Researcher: The target is a thioredoxin-like fold domain-containing protein from a Candidatus Saccharibacteria bacterium, and the binder is a nanobody. Both chains are numbered sequentially from their first residue, so the binder's numbers follow no antibody scheme.

Target sequence: MKVIMLYRPDSEFARSSEQFVREFERRTGKAVEKINIDSPRGIELAQLYGVMSHPAFVATSDDGQFQKMWSGHPLPLIDELNAYADNKR

Starting binder sequence: QVQLQESGGGLVQPGGSLRLSCAASGTTFPLLYMGWYRQAPGKERELVASIFTDGGAYYAESVEGRFTISRDNVKNTLYLQMNSLKPEDTAMYYCRDYFSTSWGQGTQVTVSS

Predicted structure:
Amino acid sequence: MKVIMLYRPDSEFARSSEQFVREFERRTGKAVEKINIDSPRGIELAQLYGVMSHPAFVATSDDGQFQKMWSGHPLPLIDELNAYADNKR
Amino acid sequence: QVQLQESGGGLVQPGGSLRLSCAASGTTFPLLYMGWYRQAPGKERELVASIFTDGGAYYAESVEGRFTISRDNVKNTLYLQMNSLKPEDTAMYYCRDYFSTSWGQGTQVTVSS
């Protein structure tokens, strides 16, 4: 499974969202892919998963099947997110 | 490793105020992202407010305009100022570091006439 974050890099929440991902990755050793929600890929993924608010964290299987989403605030707790991003160890 | 201790709860009448505190120990650096949650009897635990080290804060709609989250990064202490309290605010209130895996004991807030 993997976790992606759909966010807007020039938004007021961008810096805190990037810091959140960095701290998550540091603590768990697991990766979160950051995707600009306004990029062509971001638009496709937001439509595919029904993302209505940013930042959004989406957990998928490795082949892209939807598992879970945390949309908007609050950002997910580490144990919530880590349960879906455990495949690196 | 990081330990959080909540305090400041009590019994208060509707329209009253309380200030909750959460002291963090086990670290000398500010925690990046912290929040207050609450759980009423028979209900799921819910977010009340959250705050980043830079002061950026978010509030649940049910408390916006009445509650204020703040923090002291030197003391590593999180605060929740609760004004215009209502009976539906009655709950056990928990402080949370978003990067820890456990909950503390909480502090009880009871709003009744």
């Amino acid at each position: 499974m993997k976790v992606i974050m759909l966010y807007r890099p020039d938004s007021e929440f961008a810096r805190s969202s990037e810091q959140f991902v960095r701290e998550f990755e540091r603590r768990t050793g697991k990766a979160v892919e950051k995707i600009n929600i306004d990029s062509p890929r971001g638009i496709e993924l937001a439509q595919l998963y029904g993302v209505m608010s940013h930042p959004a964290f989406v957990a998928t299987s490795d082949d892209g099947q939807f598992q879970k989403m945390w949309s908007g605030h609050p950002l997910p707790l580490i144990d919530e997110l880590n349960a879906y991003a455990d495949n690196k160890r | 490793q990081v330990q959080l201790q909540e305090s400041g709860g009590g019994l208060v009448q509707p329209g009253g105020s309380l200030r909750l505190s959460c002291a963090a120990s086990g670290t000398t650096f500010p925690l990046l992202y912290m929040g207050w949650y609450r759980q009423a009897p028979g209900k799921e635990r819910e977010l009340v407010a959250s705050i980043f080290t830079d002061g950026g804060a978010y509030y649940a709609e049910s408390v916006e305009g009445r509650f204020t989250i703040s923090r002291d990064n030197v003391k590593n202490t999180l605060y929740l100022q609760m004004n215009s309290l209502k009976p539906e605010d009655t709950a056990m209130y928990y402080c949370r570091d978003y990067f820890s895996t456990s909950w503390g004991q909480g502090t009880q807030v009871t709003v009744s006439s």

How does the starting design sit on the target?

Modeller: First, a caution: a model computes both the structures and the outcomes discussed here, and no experiment measures them. In the predicted complex, all three binding loops (CDRs) take part. In CDR1, Leu32 lies against the target's Gln19 and Glu23, while Tyr33 packs on Phe20 and Leu75 and its side chain hydrogen-bonds to the backbone of Leu75. In CDR2, Phe52 meets Ser16 and Leu75, and Tyr58 covers His73. In CDR3, Arg96 reaches Leu77 and Asp79, Tyr98 covers Pro74 and Leu77, and Phe99 sits among Phe20, Glu23, Phe24, Arg27 and Ile78. The backbones of Tyr98 and the target's Ile78 hydrogen-bond to each other, and the backbone of Phe99 hydrogen-bonds to Arg27. Framework residue Leu47 adds contact with Pro74. The surface being covered is therefore part helix, part loop, and largely greasy with charges around it.

Researcher: Trial 1 puts lysine in place of Arg96, in CDR3. What is at stake there?

Modeller: Arg96 packs on the target's Leu77 and forms a salt bridge with its Asp79. With lysine, the design is expected to be a stronger binder, so it becomes the working design. Lys96 still packs on Leu77, but the salt bridge is no longer seen, and Tyr98 now also touches Leu75. Lysine keeps the positive charge near Asp79, yet the contacts don't really explain the gain.

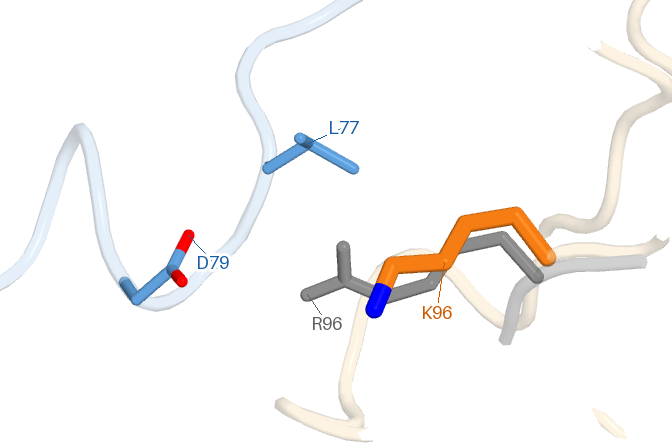
Lysine in place of Arg96, near the target's Leu77 and Asp79, with the old side chain gray, the new one orange and the target's residues blue. Each close-up shows one of several predicted models, with close polar atoms joined by dashes; a bond that most other predictions lack is treated as absent in the text.

Researcher: Trial 2 stays in CDR3, with leucine in place of Tyr98. Both are fairly greasy, so does the ring matter?

Modeller: In the working design, Tyr98 lies against the target's Pro74, Leu75, Pro76 and Leu77, and its backbone pairs with that of Ile78. The leucine version is expected to be a much weaker binder, and the working design stays as it is. The model can't settle on a placement for the complex, so there are no new contacts to read. Probably leucine, smaller and without an aromatic ring, covers this proline-rich loop less well.

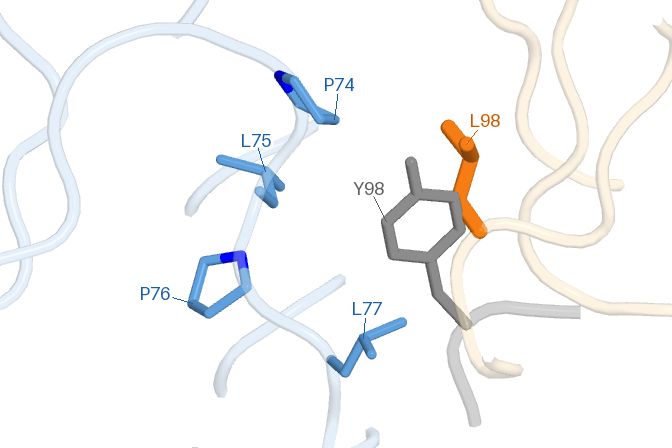
Leucine in place of Tyr98, near the target's Pro74, Leu75, Pro76 and Leu77.

Researcher: Trial 3 makes two substitutions in CDR1: proline in place of Leu31 and phenylalanine in place of Leu32. What do the leucines do?

Modeller: Leu31 has no lasting contact with the target, while Leu32 packs on the target's Gln19 and Glu23. Together, the changes are expected to give a much weaker binder, so neither is kept. The predicted complex is too uncertain to show where the new residues go. Proline is rigid and may disturb the loop, and phenylalanine is bulkier than leucine, but the trial can't separate the two effects.

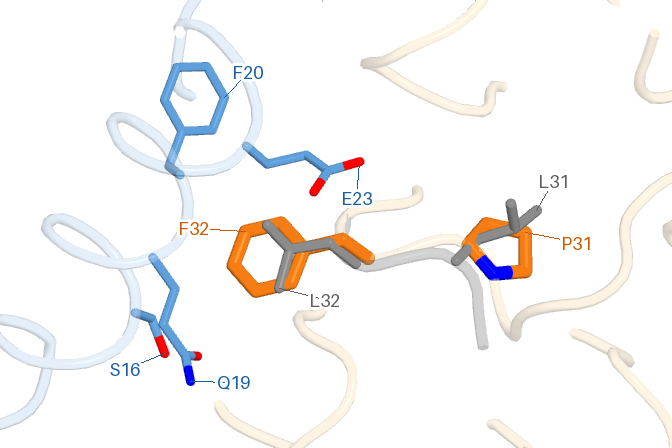
Proline in place of Leu31 and phenylalanine in place of Leu32, near the target's Ser16, Gln19, Phe20 and Glu23.

Researcher: Trial 4 places asparagine where Phe99 sits in CDR3. How buried in contacts is that ring?

Modeller: It touches more of the target than any other binder side chain: Phe20, Glu23, Phe24, Arg27 and Ile78. The residue's backbone also hydrogen-bonds to Arg27. Asparagine is expected to make a much weaker binder here, and Phe99 remains. No dependable arrangement comes out of the prediction. A small polar side chain is likely a poor substitute for an aromatic ring among greasy neighbours.

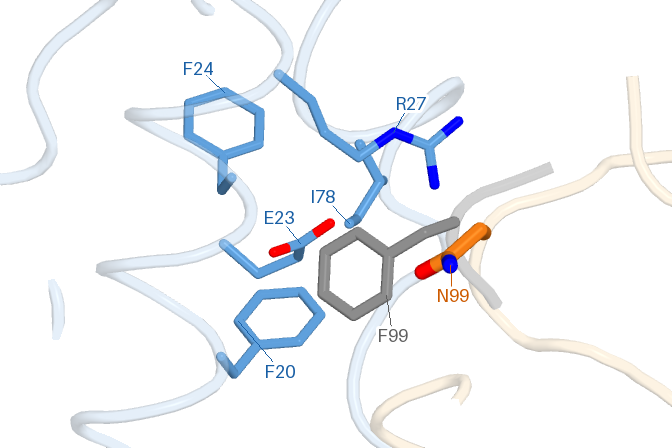
Asparagine in place of Phe99, near the target's Phe20, Glu23, Phe24, Arg27 and Ile78.

Researcher: Trial 5 is a quieter one: asparagine in place of Ser50, in CDR2.

Modeller: Ser50 makes only a marginal contact, with the target's Pro74. Even so, the substitution is expected to yield a much weaker binder, and serine stays. Once more the model offers no trustworthy pose. So slight a contact can't explain so large a drop; perhaps the larger asparagine is hard to fit at this spot.

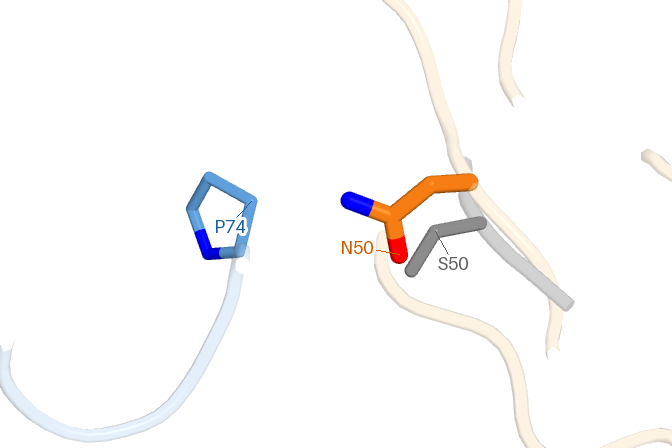
Asparagine in place of Ser50, near the target's Pro74.

Researcher: Trial 6 also brings in asparagine, this time in place of Phe52 in CDR2.

Modeller: Phe52 packs on the target's Ser16 and Leu75. The asparagine version is expected to be a much weaker binder, so the working design is unchanged. Its position on the target can't be read with any confidence. The likely cost is the loss of a large greasy surface, which asparagine can't replace.

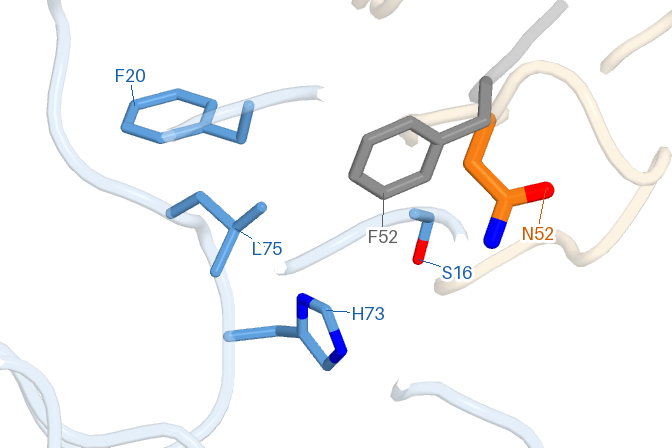
Asparagine in place of Phe52, near the target's Ser16, Phe20, His73 and Leu75.

Researcher: Trial 7 pairs two CDR2 substitutions, leucine in place of Ser50 and arginine in place of Tyr58. What do the old residues touch?

Modeller: Ser50 just grazes the target's Pro74, and Tyr58 packs on His73. The pair is expected to be a much weaker binder and is dropped. No reliable contacts emerge for either new residue. Leucine adds bulk at 50, and arginine swaps an aromatic ring for a charged chain at 58; either could be responsible, or both.

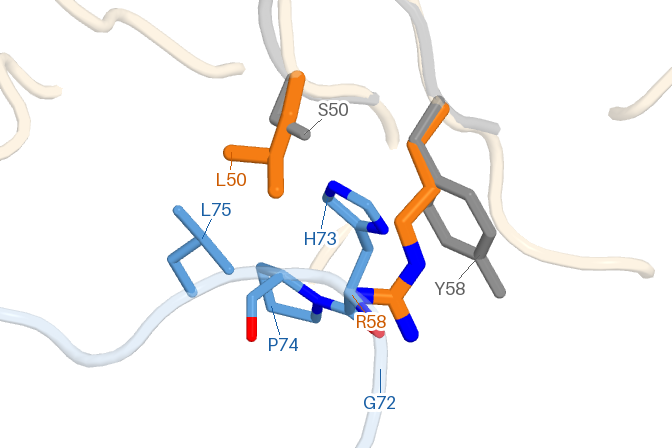
Leucine in place of Ser50 and arginine in place of Tyr58, laid onto the earlier design's pose, near the target's Gly72, His73, Pro74 and Leu75.

Researcher: Trial 8 puts leucine in place of Gly56, also in CDR2. Does the glycine touch anything?

Modeller: Nothing steadily. With leucine there, the design is expected to be a stronger binder, and it becomes the working design. Leu56 packs on the target's Glu12 and Phe13, and Phe52 now reaches Phe13 too. The plausible reason is simple: a greasy side chain adds contact where glycine has none to offer.

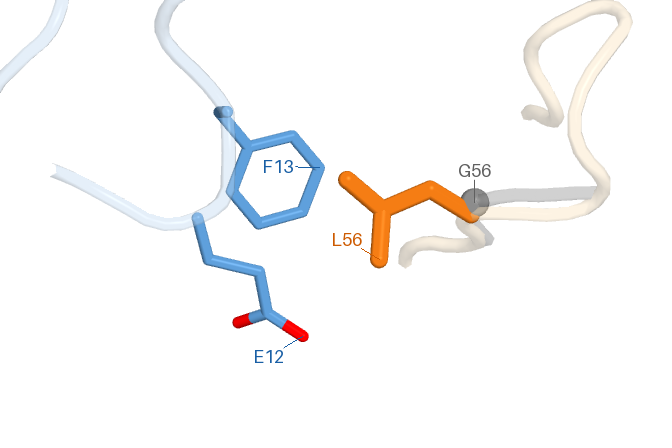
Leucine in place of Gly56, near the target's Glu12 and Phe13.

Researcher: Trial 9 starts from that design and changes two more CDR2 residues: isoleucine in place of Thr53 and histidine in place of Tyr58.

Modeller: Thr53 has no steady contact, and Tyr58 packs on the target's His73. The double substitution is expected to be a stronger binder, so both changes carry forward. Ile53 lightly touches Gln19, and His58 still packs on His73, while Phe52 gives up its contact with Phe13. Histidine keeps an aromatic ring at 58, which may be why that contact survives, but the gain can't be assigned to either change.

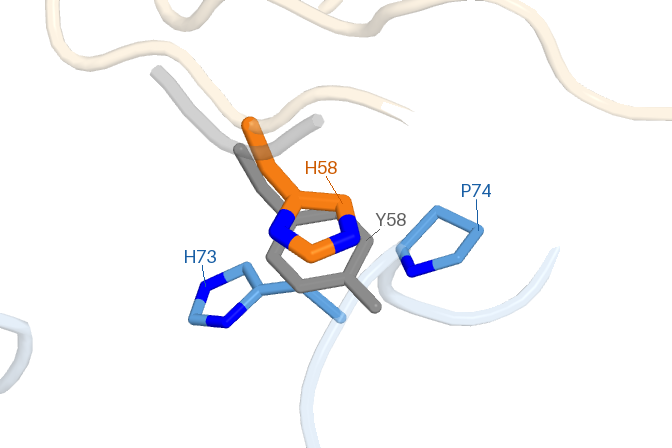
Histidine in place of Tyr58, introduced together with isoleucine in place of Thr53, near the target's His73 and Pro74.

Researcher: Trial 10 returns to CDR1, with isoleucine in place of Leu32.

Modeller: Leu32 packs on the target's Gln19 and Glu23. This substitution is expected to bind about as well as before, so leucine stays. Ile32 rests on the same two residues, and Asp54 elsewhere in the binder gains a hydrogen bond to Ser16. The two side chains are alike in size and greasiness, which fits so even a result.

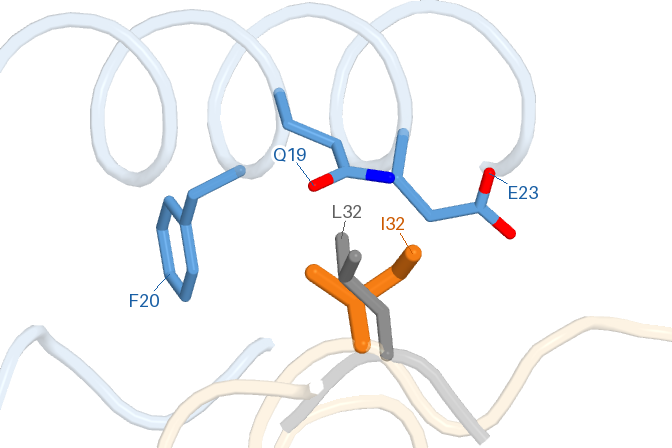
Isoleucine in place of Leu32, near the target's Gln19, Phe20 and Glu23.

Researcher: Trial 11 tests the neighbour, with leucine in place of Tyr33.

Modeller: Tyr33 packs on the target's Phe20 and Leu75, and its side chain hydrogen-bonds to the backbone of Leu75. The leucine version is expected to be a weaker binder, though not drastically so, and tyrosine is kept. Leu33 still packs on both residues but can't make the hydrogen bond, a likely part of the cost. Around it, Tyr98 trades Pro74 for Pro76, and the binder's Trp103 picks up Leu77.

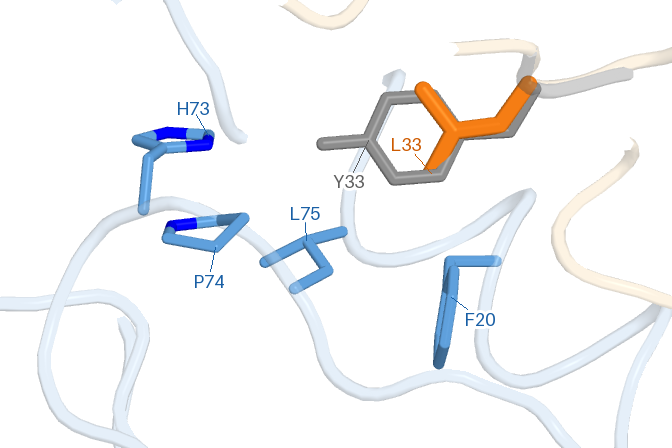
Leucine in place of Tyr33, near the target's Phe20, His73, Pro74 and Leu75.

Researcher: Trial 12 goes back to Ser50 and tries methionine, a flexible greasy chain.

Modeller: The serine still only brushes the target's Pro74. Methionine is expected to make a much weaker binder, and the working design holds. This time the contacts can be read: Met50 lightly touches His73 and Pro74. They don't account for the drop, though the result would fit a position with little room for a larger side chain.

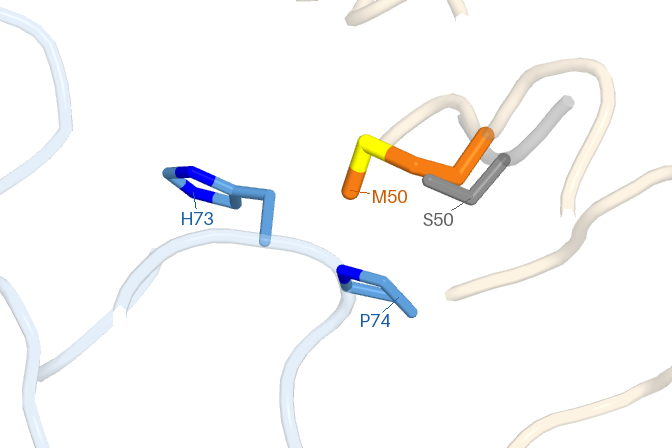
Methionine in place of Ser50, near the target's His73 and Pro74.

Researcher: Trial 13 alters two loops at once: isoleucine in place of Tyr33 and glycine in place of Phe99.

Modeller: Tyr33 has its contacts with the target's Phe20 and Leu75, plus the hydrogen bond to Leu75's backbone. Phe99 packs on Phe20, Glu23, Phe24, Arg27 and Ile78. Losing both aromatics is expected to leave a much weaker binder, so neither change is adopted. The prediction no longer fixes how the partners meet. Glycine has no side chain to cover those residues and isoleucine can't make tyrosine's hydrogen bond, but their shares of the loss are unknown.

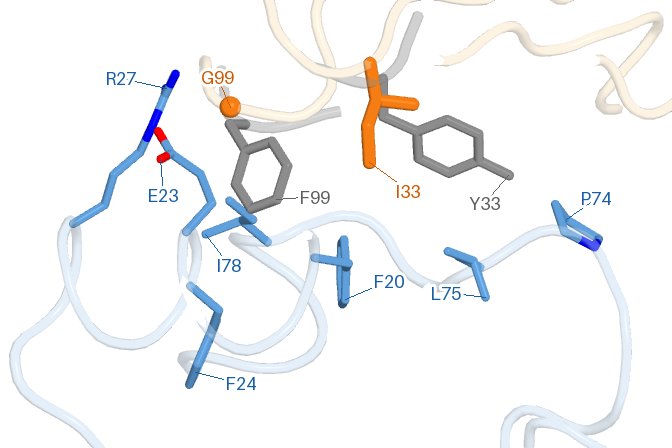
Isoleucine in place of Tyr33 and glycine in place of Phe99, near the target's Phe20, Glu23, Phe24, Arg27, Pro74, Leu75 and Ile78.

Researcher: Trial 14 replaces Phe52 with serine.

Modeller: In the current working design, Phe52 packs on the target's Ser16. Serine is expected to make a weaker binder, and phenylalanine stays. Ser52 scarcely reaches Ser16, Leu32 loses Gln19, and Tyr33 loses its hydrogen bond to Leu75. Asp54 does gain a salt bridge with the target's Arg15, but that evidently doesn't make up for the rest. The small polar side chain probably gives too little greasy contact.

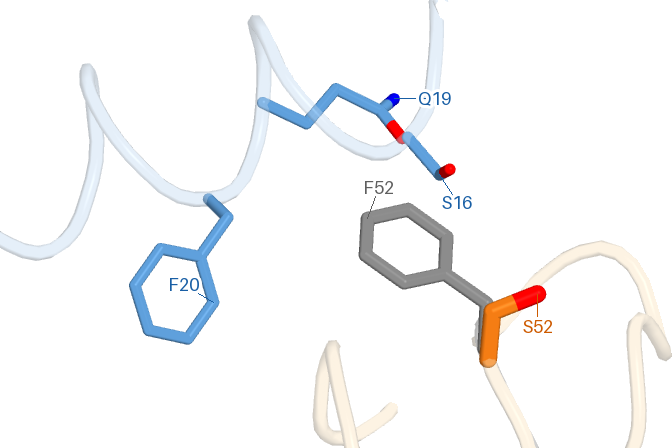
Serine in place of Phe52, near the target's Ser16, Gln19 and Phe20.

Researcher: Trial 15 puts methionine in place of Phe99, so the position stays greasy.

Modeller: Phe99 still packs on the target's Phe20, Glu23, Phe24, Arg27 and Ile78. Methionine is expected to be a weaker binder there, and the working design is kept. Met99 holds on to all of those except Ile78, and its backbone hydrogen-bonds to Arg27. Greasiness alone seems not to be enough; the flat aromatic ring likely suits this site better.

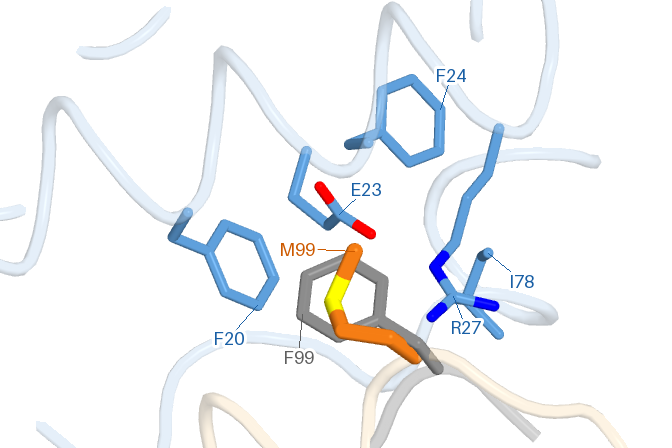
Methionine in place of Phe99, near the target's Phe20, Glu23, Phe24, Arg27 and Ile78.

Researcher: Trial 16 puts lysine in place of Tyr98.

Modeller: Tyr98 packs on the target's Pro74, Leu75 and Leu77, with its backbone paired to that of Ile78. Lysine is expected to make a much weaker binder, so tyrosine remains. The model finds no arrangement it can stand behind. A charged, non-aromatic chain is probably a poor match for this greasy loop.

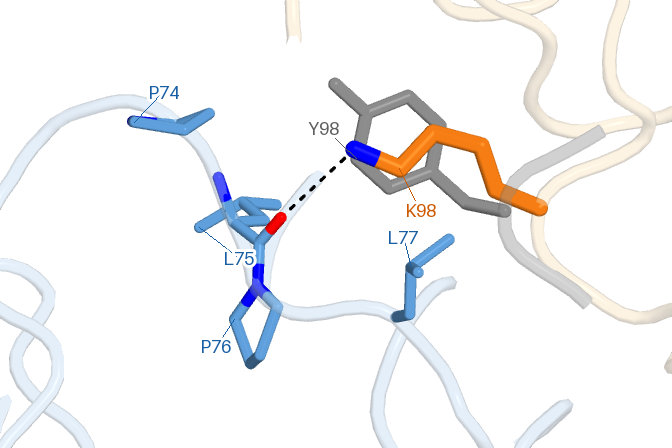
Lysine in place of Tyr98, near the target's Pro74, Leu75, Pro76 and Leu77.

Researcher: Which design is best overall, and how does it compare with the start?

Modeller: It is the one from trial 9, carrying Lys96, Leu56, Ile53 and His58. It is expected to be a much stronger binder than the starting design, although the model is only moderately confident in its interface.

Final binder sequence: QVQLQESGGGLVQPGGSLRLSCAASGTTFPLLYMGWYRQAPGKERELVASIFIDGLAHYAESVEGRFTISRDNVKNTLYLQMNSLKPEDTAMYYCKDYFSTSWGQGTQVTVSS

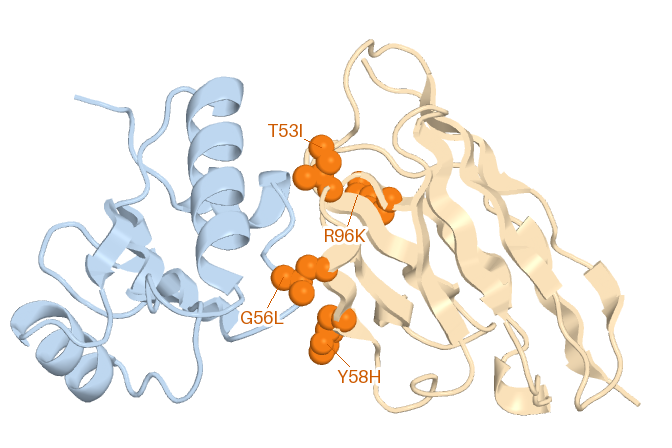
The whole final complex, with the target pale blue, the binder pale orange, and the side chains that differ from the start shown as orange spheres.

Researcher: What, then, does this target want from a binder?

Modeller: The predictions favor aromatic side chains at the centre. Phe99 should stay phenylalanine over the target's Phe20, Phe24 and Ile78: methionine is predicted to cost something, asparagine a great deal. Tyr98 should remain tyrosine against the loop from Pro74 to Leu77, where both leucine and lysine fare badly. Tyr33 earns its place with greasy contact plus a hydrogen bond to Leu75's backbone, and Phe52 is favored over small polar residues.

Around that core, position 32 accepts leucine or isoleucine beside Gln19 and Glu23; phenylalanine was tried only alongside proline at 31, so its own effect is open. Position 56 rewards a greasy side chain that reaches Glu12 and Phe13. At 58, an aromatic residue facing His73 looks suitable, with histidine accepted together with isoleucine at 53, and arginine doubtful because it was tested only with a change at 50. Lysine is preferred over arginine at 96, for reasons the contacts leave unclear.

The things to avoid are polar or charged replacements for the central aromatics, and anything larger than serine at position 50. Asparagine and methionine each do badly there alone, and leucine does in a pair, even though serine itself hardly meets the target. A position with little contact can still matter a great deal.